Interviewer: What is the target, and where does the binder sit?

Designer: It is a eukaryotic CMP/dCMP-type deaminase domain-containing protein, possibly one domain of a longer chain. A 69-residue minibinder lies across several of its loops and the edge of a helix. All structures and outcomes here are computed predictions, untested by experiment.

Interviewer: The target's sequence is: MSKLFATDQNLGGMTSQPEPSASSSNLHLHYLRQAFDLARKSPPKPTNYRVGALLVDSKSDTILATGYTLECEGNTHAEQSCLIKLAEKHGVPEDQLGQFLPEGTVLYTTVEPCFKRLSGNIPCVERILRLGTSIKTVYVGVKEPGKFVGANTGRKQLEDAGIEVVLVEGLEREILEVATAGHKKA

The starting binder is: MPSFFAILIEEFMNKKISFEDFAKLVKENGSKKERKEVIEKLVEIFSENSEEFSNAYDDEDLKAVLLKD

Here is the predicted structure of the unmutated complex.
């Protein structure tokens, strides 16, 4: 991982301020594939989505935390597992984690962060928002399915708070196959 | 499962009542056994229709709401 950053920062040919373009897409797809590999560690369940996530310092190309669905105690989602583990590493409550995140911190997740949980547990969109703008960008592999849930207010909430949400194309089919592997065939 | 709870499930699935109102009615009117049956039916529906439902509707979250007083 760190070797990739140290070896060639110009991979893909970009030399100016990055636009979401070919060189940025290659790097984001690289990290999304790692998040996807983490999703495979999540146990398949009848209703859970198997999701993987990475918290990355994009300036140093360093993985700060990894996570996958049900990795931690308490019916944890992948993004939540990243935040729980990193907060524990720093010895602080999760909502105080933001001051410990490097400038340039971004999140990769195979499936879009949840904006609602029926239990009343804090959804991952809210957990991200509680850190202010310390997480600058959320890269997602697929949008959260949910025609029944209605309008997706989670992405709008993040964007209204100044957090960019970016769809990373290229792994959608593979991500969905893993995510729903425990679900009944329709 | 008693027809009352089957009707509530149908009304929830057709978006005629919110999950919050649905959960309140199930908890106010159902024994623990009946609440478990409702959960099992919802899990079956969600698992068979996963493209229509999100992580917001997983079975552990359903249990946390419907089995706790």
């Amino acid at each position: 991982m760190s070797k990739l950053f140290a070896t060639d920062q110009n991979l893909g040919g970009m030399t100016s301020q990055p636009e979401p373009s070919a060189s940025s897409s290659n790097l984001h797809l690289h990290y999304l594939r790692q998040a996807f590999d983490l999703a495979r560690k999540s146990p398949p369940k009848p209703t859970n989505y198997r999701v993987g996530a990475l918290l990355v310092d994009s300036k140093s190309d360093t993985i700060l935390a990894t996570g996958y669905t049900l990795e931690c105690e308490g019916n944890t989602h992948a993004e939540q597992s990243c935040l729980i583990k990193l907060a524990e590493k720093h010895g602080v409550p999760e909502d105080q984690l933001g001051q410990f995140l490097p400038e340039g911190t971004v999140l990769y997740t195979t499936v879009e962060p949840c904006f609602k949980r029926l239990s009343g547990n804090i959804p991952c969109v809210e957990r991200i928002l509680r850190l202010g703008t310390s997480i600058k960008t959320v890269y997602v592999g697929v949008k959260e399915p949910g025609k029944f849930v209605g309008a997706n207010t989670g992405r709008k909430q993040l964007e209204d708070a100044g957090i960019e949400v970016v769809l990373v194309e290229g792994l959608e089919r593979e991500i969905l196959e893993v995510a729903t592997a425990g679900h009944k065939k329709a | 499962m008693p027809s009352f709870f089957a009707i509530l499930i149908e009304e929830f699935m057709n978006k005629k009542i919110s999950f919050e109102d649905f959960a309140k009615l199930v908890k106010e009117n159902g024994s623990k056994k009946e609440r478990k049956e409702v959960i099992e039916k919802l899990v079956e529906i969600f698992s068979e229709n996963s493209e229509e439902f999100s992580n917001a509707y997983d079975d552990e979250d359903l249990k946390a709401v419907l089995l706790k007083d």

Binder loop residue N55 rests against the target's Y49 and H77 and hydrogen-bonds to the Y49 backbone. Does N55Q hurt predicted binding?

Designer: No, it helps, and this mutant becomes the reference, the best design so far, on which further mutations are made. Q55 still touches both rings, adds the target's C114, and trades the old hydrogen bond for bonds with target E112 and E144. The extra methylene probably gives the amide useful reach.

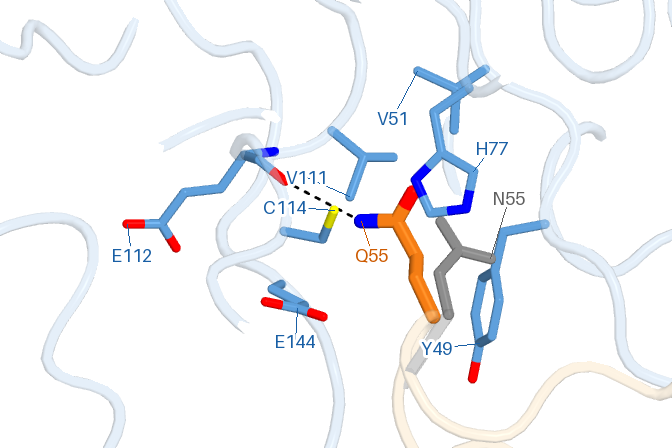
N55Q, with the old side chain gray, the new one orange, and target residues including Y49, H77, E112 and C114 blue. In every panel, a dashed line is a polar contact in that particular model; a bond that most other predictions lack is treated as absent in the text.

Interviewer: Binder loop residue D58 touches target N48 and hydrogen-bonds to target N75. True or false: D58P is expected to favor binding.

Designer: False; predicted binding is far worse, and the binder cannot be placed reliably. Proline removes the carboxylate and restricts the backbone, and either could be responsible.

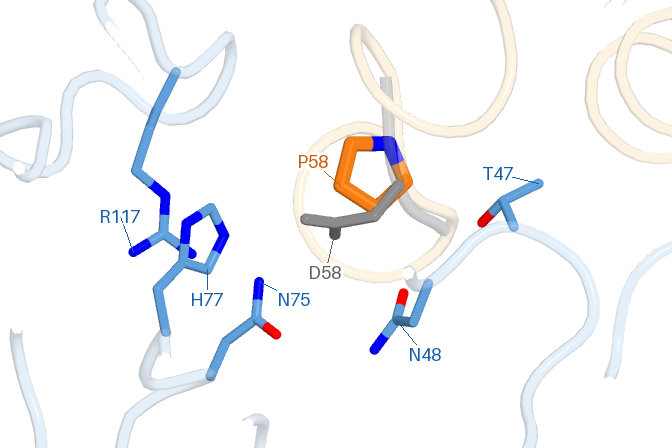
D58P laid onto the earlier design's pose, beside target N48, N75, H77 and R117.

Interviewer: D61, in the binder's fourth helix, hydrogen-bonds to target N75 and S119 and forms a salt bridge with target R117. Is the D61P mutant predicted to bind more strongly?

Designer: No, it appears much weaker, with no dependable pose. Proline cannot make those side-chain bonds and may also distort the helix.

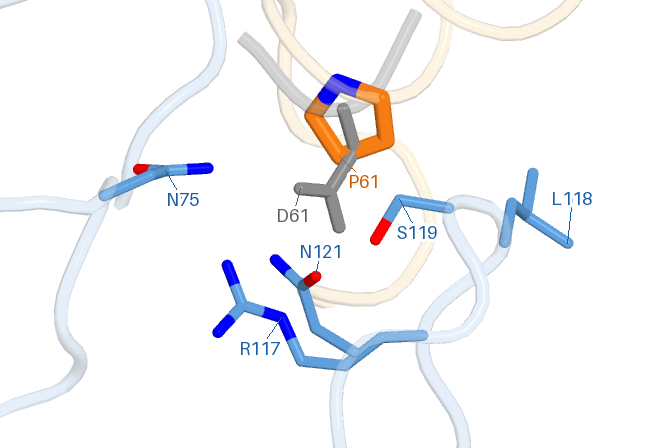
D61P with target N75, R117 and S119.

Interviewer: Binder loop residue S50 hydrogen-bonds to target H183 and, through its backbone, to target Y49. Does S50R hurt?

Designer: Yes, it hurts predicted binding. The new contacts are uncertain, but arginine may be too large here, or its charge unwelcome near the target's lysines.

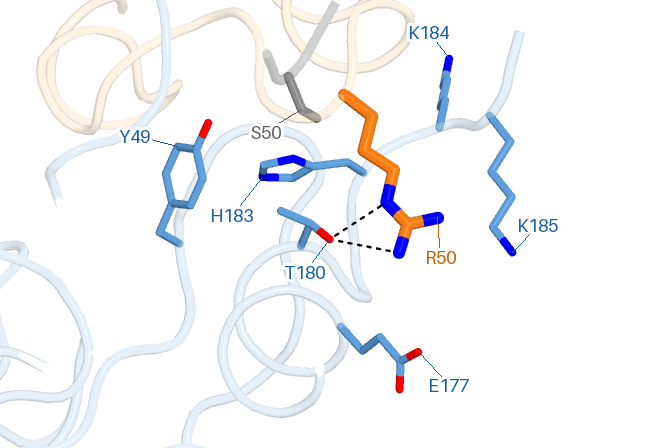
S50R with target Y49, H183, K184 and K185.

Interviewer: Take the binder's D61 again, with its bonds to target N75, R117 and S119. True or false: D61N would favor binding.

Designer: False; it is predicted to disfavor binding, and the pose is unresolved. Asparagine has nearly the same shape but cannot form a salt bridge, which suggests that the negative charge matters.

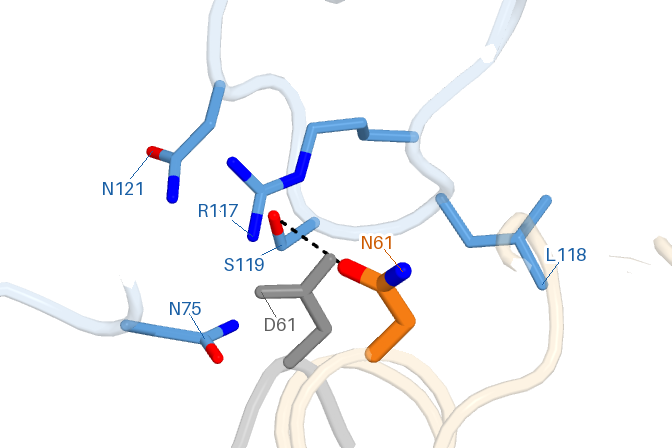
D61N with target N75, R117 and S119.

Interviewer: M13, in the binder's first helix, grazes target F148. Is the M13E mutant predicted to bind more strongly?

Designer: No, it appears weaker. E13 still grazes that ring, while binder E52 gains contact with it and binder F12 loses contact. The binder's D58 gains a salt bridge to target R117, but its D59 loses a hydrogen bond to target T47. A charge may unsettle the hydrophobic packing around F148.

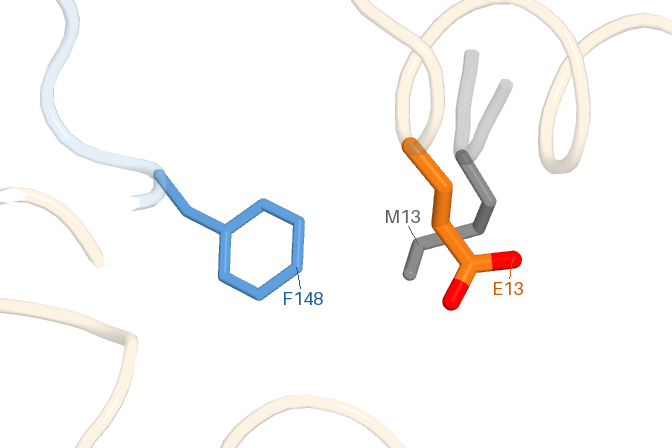
M13E with target F148.

Interviewer: Does D58Y hurt, replacing the binder aspartate that meets target N48 and N75?

Designer: Yes, modelled binding falls. The tyrosine lies against target N48, T69 and H77 without the N75 hydrogen bond. Binder F12 leaves target F148, and bonds to target K184 are lost too. A bulky ring seems a poor substitute in this polar spot.

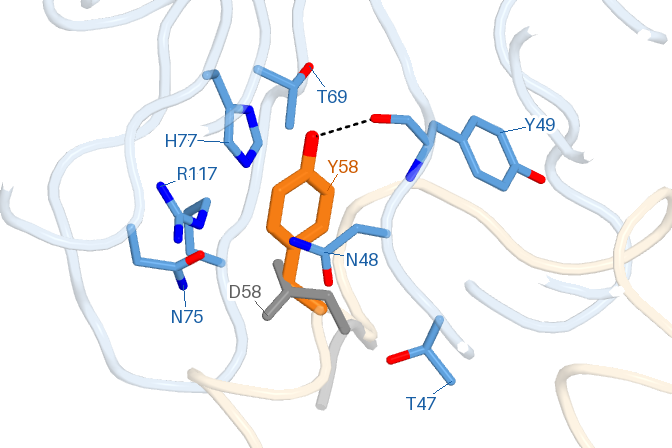
D58Y with target N48, T69, N75 and H77.

Interviewer: F19, in the binder's second helix, leans on target L118. True or false: F19K would favor binding.

Designer: False; predicted binding drops sharply, and no trustworthy pose emerges. Lysine puts a charge against a hydrophobic side chain and might also disturb the binder's own fold.

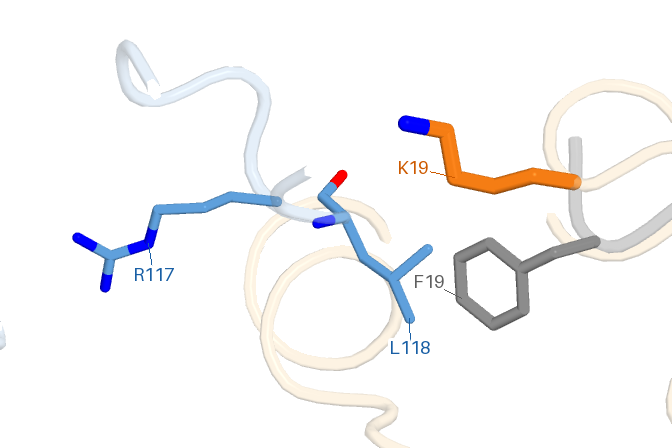
F19K laid onto the earlier design's pose, beside target R117 and L118.

Interviewer: E44, in the binder's third helix, forms a salt bridge with target K184. Is the E44D mutant predicted to bind more strongly?

Designer: No, it appears comparable, so the reference stays. D44 keeps the bridge, perhaps because the flexible lysine accommodates a shorter acid.

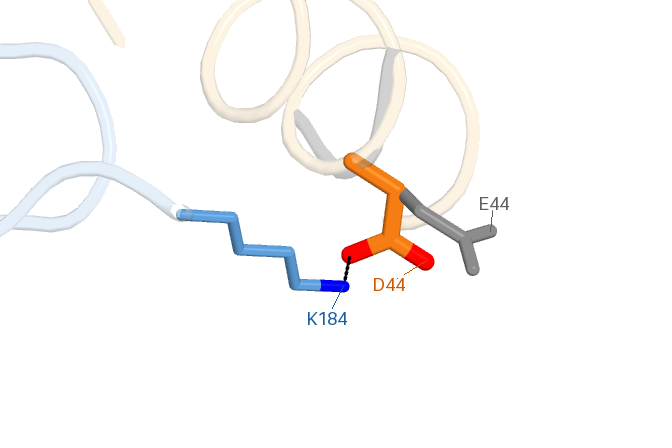
E44D with target K184.

Interviewer: In that same helix, I39 has no lasting target contact, while E48 touches target K184 and pairs with its charge. Do I39Y and E48K together hurt?

Designer: No, they help predicted binding, and both join the reference. Y39 brushes target P46, and K48 has no stable partner. Binder K15 gains contacts with target K147, and binder E20 a salt bridge with target K116. Both salt bridges to target K184 go, as do contacts from binder V43 to target T47 and binder S47 to target P46. This exchange does not clearly explain the gain, and neither mutation can be credited alone.

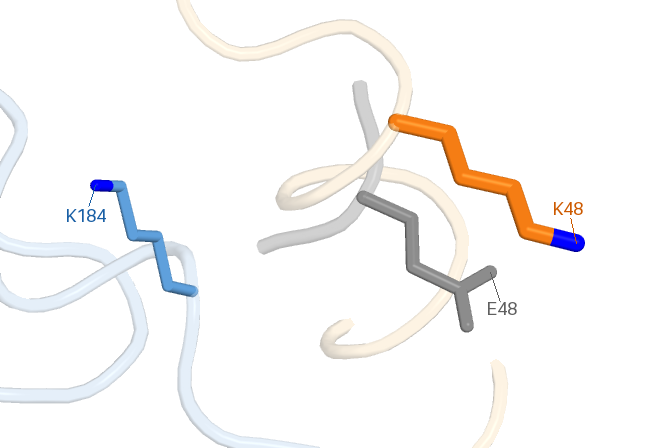
E48K with target K184.

Interviewer: In the binder's loop, S54 touches target E144. Nearby Y57 lies against target L118 and F148 and has hydrogen bonds with target T47 and F148. True or false: S54Y with Y57Q would favor binding.

Designer: False; the pair is predicted to disfavor it strongly, leaving the binder's placement uncertain. Crowding at position 54, loss of the ring at 57, or both could be the cause.

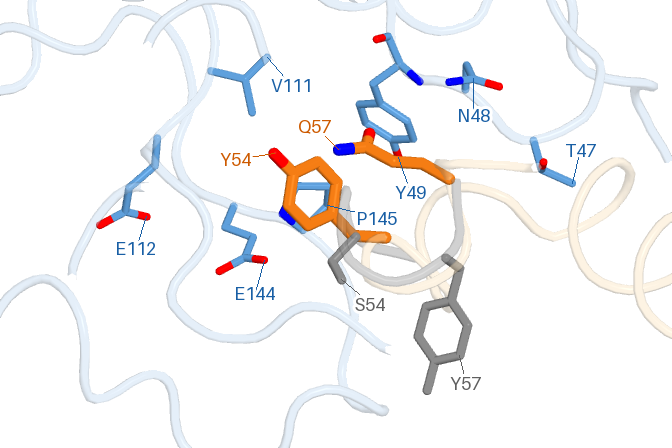
S54Y and Y57Q with target T47, Y49, E112 and E144.

Interviewer: Binder D58 now touches target N48, hydrogen-bonds to target N75 and H77, and pairs with target R117. D59, in the binder's fourth helix, touches target P46 and bonds through its backbone to target T47 and N48. Is the mutant with D58E and D59T predicted to bind more strongly?

Designer: No, it appears far weaker. Yet E58 keeps the same partners, and T59 loses P46 but keeps its backbone bonds and adds a hydrogen bond to T47. Other contacts are gained as well. The contacts do not explain the drop, and this mutant cannot separate the two mutations.

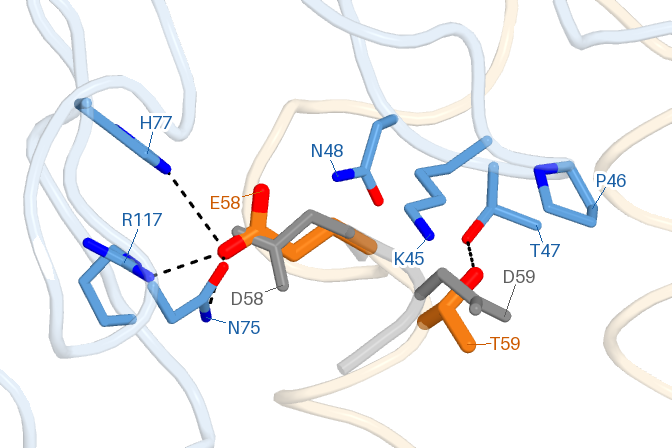
D58E and D59T with target P46, T47, N48, N75, H77 and R117.

Interviewer: N49, at the end of the binder's third helix, makes no consistent contact with the target. Does N49H hurt?

Designer: No, it greatly helps predicted binding and is carried into the reference. H49 settles against target F148, as does binder F46. Binder S50 regains its hydrogen bond to target H183 while losing the one to target Y49, binder E51 reaches target L176, and binder K15 lets go of target K147. The histidine ring plausibly extends an aromatic cluster around F148.

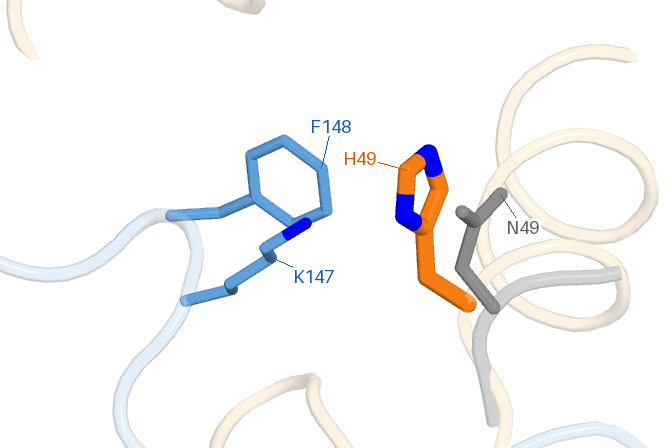
N49H with target K147 and F148.

Interviewer: V43, in the binder's third helix, touches target P46, and binder D58 engages target N48, N75, H77 and R117. True or false: V43L with D58S would favor binding.

Designer: False; computed binding is far poorer, without a reliable pose. Serine lacks aspartate's charge and reach, and leucine may crowd P46, but their effects cannot be told apart.

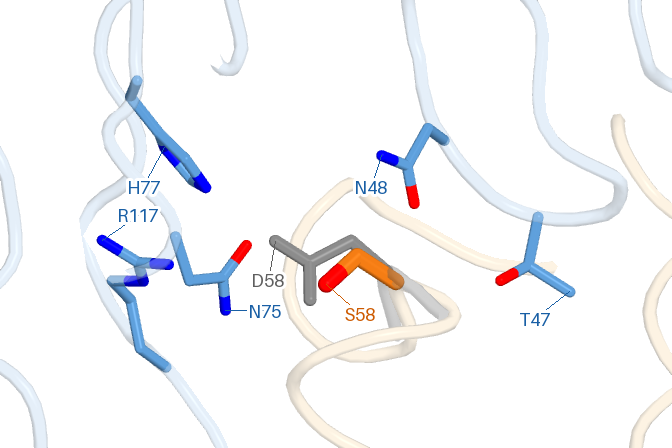
D58S with target N48, N75, H77 and R117.

Interviewer: Binder loop residue E51 rests on target L176. Is the E51D mutant predicted to bind more strongly?

Designer: No, it appears weaker. D51 only skims target Y49, P145, L176 and T180. Binder S54 gains contact with target E144 but loses its backbone bond to target K147, and binder Q55 leaves target V111. The shorter side chain may seat the loop less well.

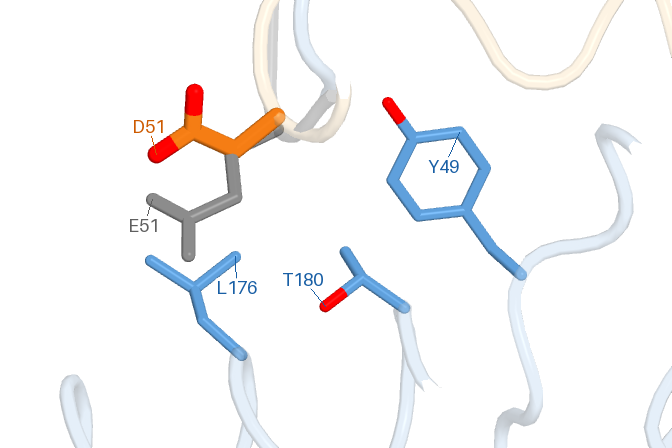
E51D with target Y49, L176 and T180.

Interviewer: Does E51L hurt, replacing that same glutamate against target L176?

Designer: Yes, it lowers predicted binding. Leucine keeps the L176 contact, but binder E52 and S54 lose backbone bonds to target G146 and K147, and binder Q55 again leaves target V111. Touching L176 seems insufficient; glutamate's length and charge together may keep the loop in place.

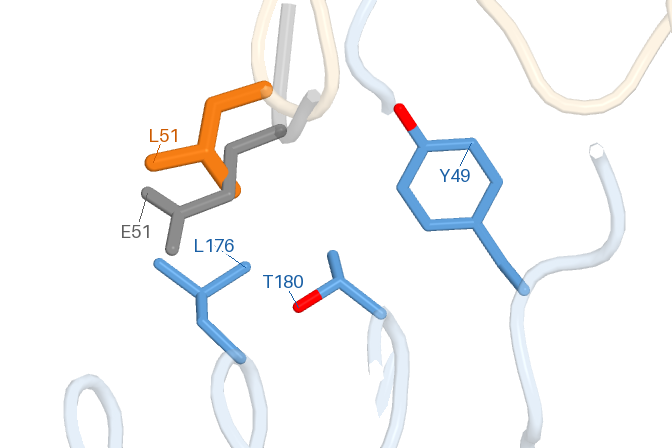
E51L with target Y49, L176 and T180.

Interviewer: Return to binder D58 and its target partners N48, N75, H77 and R117. True or false: D58E alone would favor binding.

Designer: False; it is predicted to disfavor binding heavily. E58 keeps N48, H77 and the R117 salt bridge but loses N75. The binder gains some contacts elsewhere, yet its F46 and H49 come off target F148, and its E51 off target L176. With the charge unchanged, the extra length probably shifts the binder. That may also have contributed to the result with D59T.

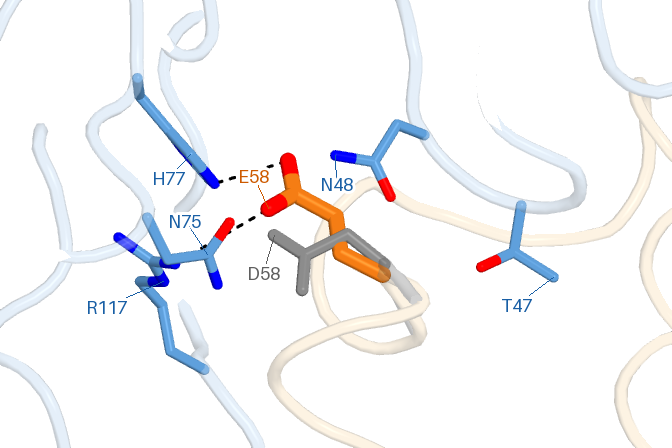
D58E with target N48, N75, H77 and R117.

Interviewer: Starting from that same polar network in the present reference, is the D58Y mutant predicted to bind more strongly?

Designer: No, it appears much weaker. Y58 lies against target T47, N48, Y49 and H183 and makes none of aspartate's polar bonds. The binder gains contacts around target T180, H183 and K184, but loses others to target F148, K116 and T47. The ring seems to displace the binder rather than fit the site.

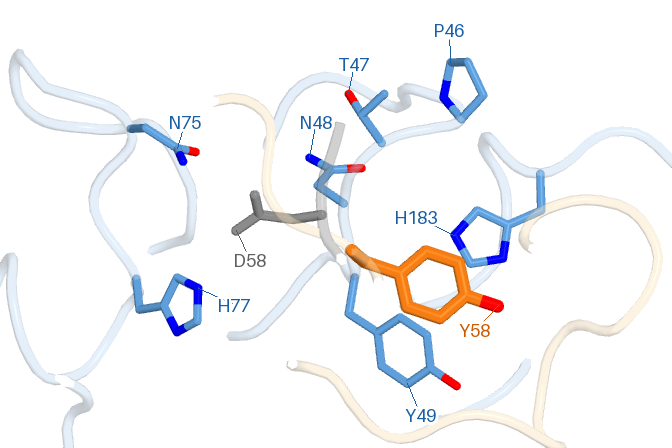
D58Y with target T47, N48, Y49 and H183.

Interviewer: Which design comes out best overall?

Designer: The one carrying N55Q, I39Y, E48K and N49H, which has a confidently modelled interface and is predicted to bind far better than the start. Its sequence is: MPSFFAILIEEFMNKKISFEDFAKLVKENGSKKERKEVYEKLVEIFSKHSEEFSQAYDDEDLKAVLLKD

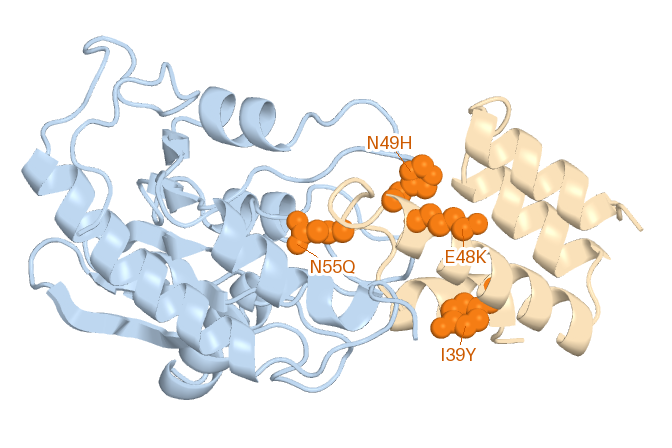
The whole final complex, with the target pale blue, the binder pale orange, and side chains that differ from the start as orange spheres.

Interviewer: What does this target want from a binder?

Designer: The predictions favor an interface built on the binder's loop from 50 to 58 and its flanking helices. They favor aspartates at 58 and 61, facing the target's N75 and R117. Size appears to be critical at 58, where even glutamate fares badly, and charge appears to matter at 61. Within the loop, they prefer glutamine at 55, reaching target E112 and C114, glutamate at 51, and a small serine over arginine at 50.

They also favor rings around the target's hydrophobic residues: binder F12, F46, H49, F53 and Y57 around F148, and binder F19 and Y57 against L118. Salt bridges to target K184 seem dispensable, and binder Y39 and K48 are supported only as a pair. The predictions argue against proline at either key aspartate, a longer or bulkier side chain at 58, and charged replacements for the binder's hydrophobic M13 and F19.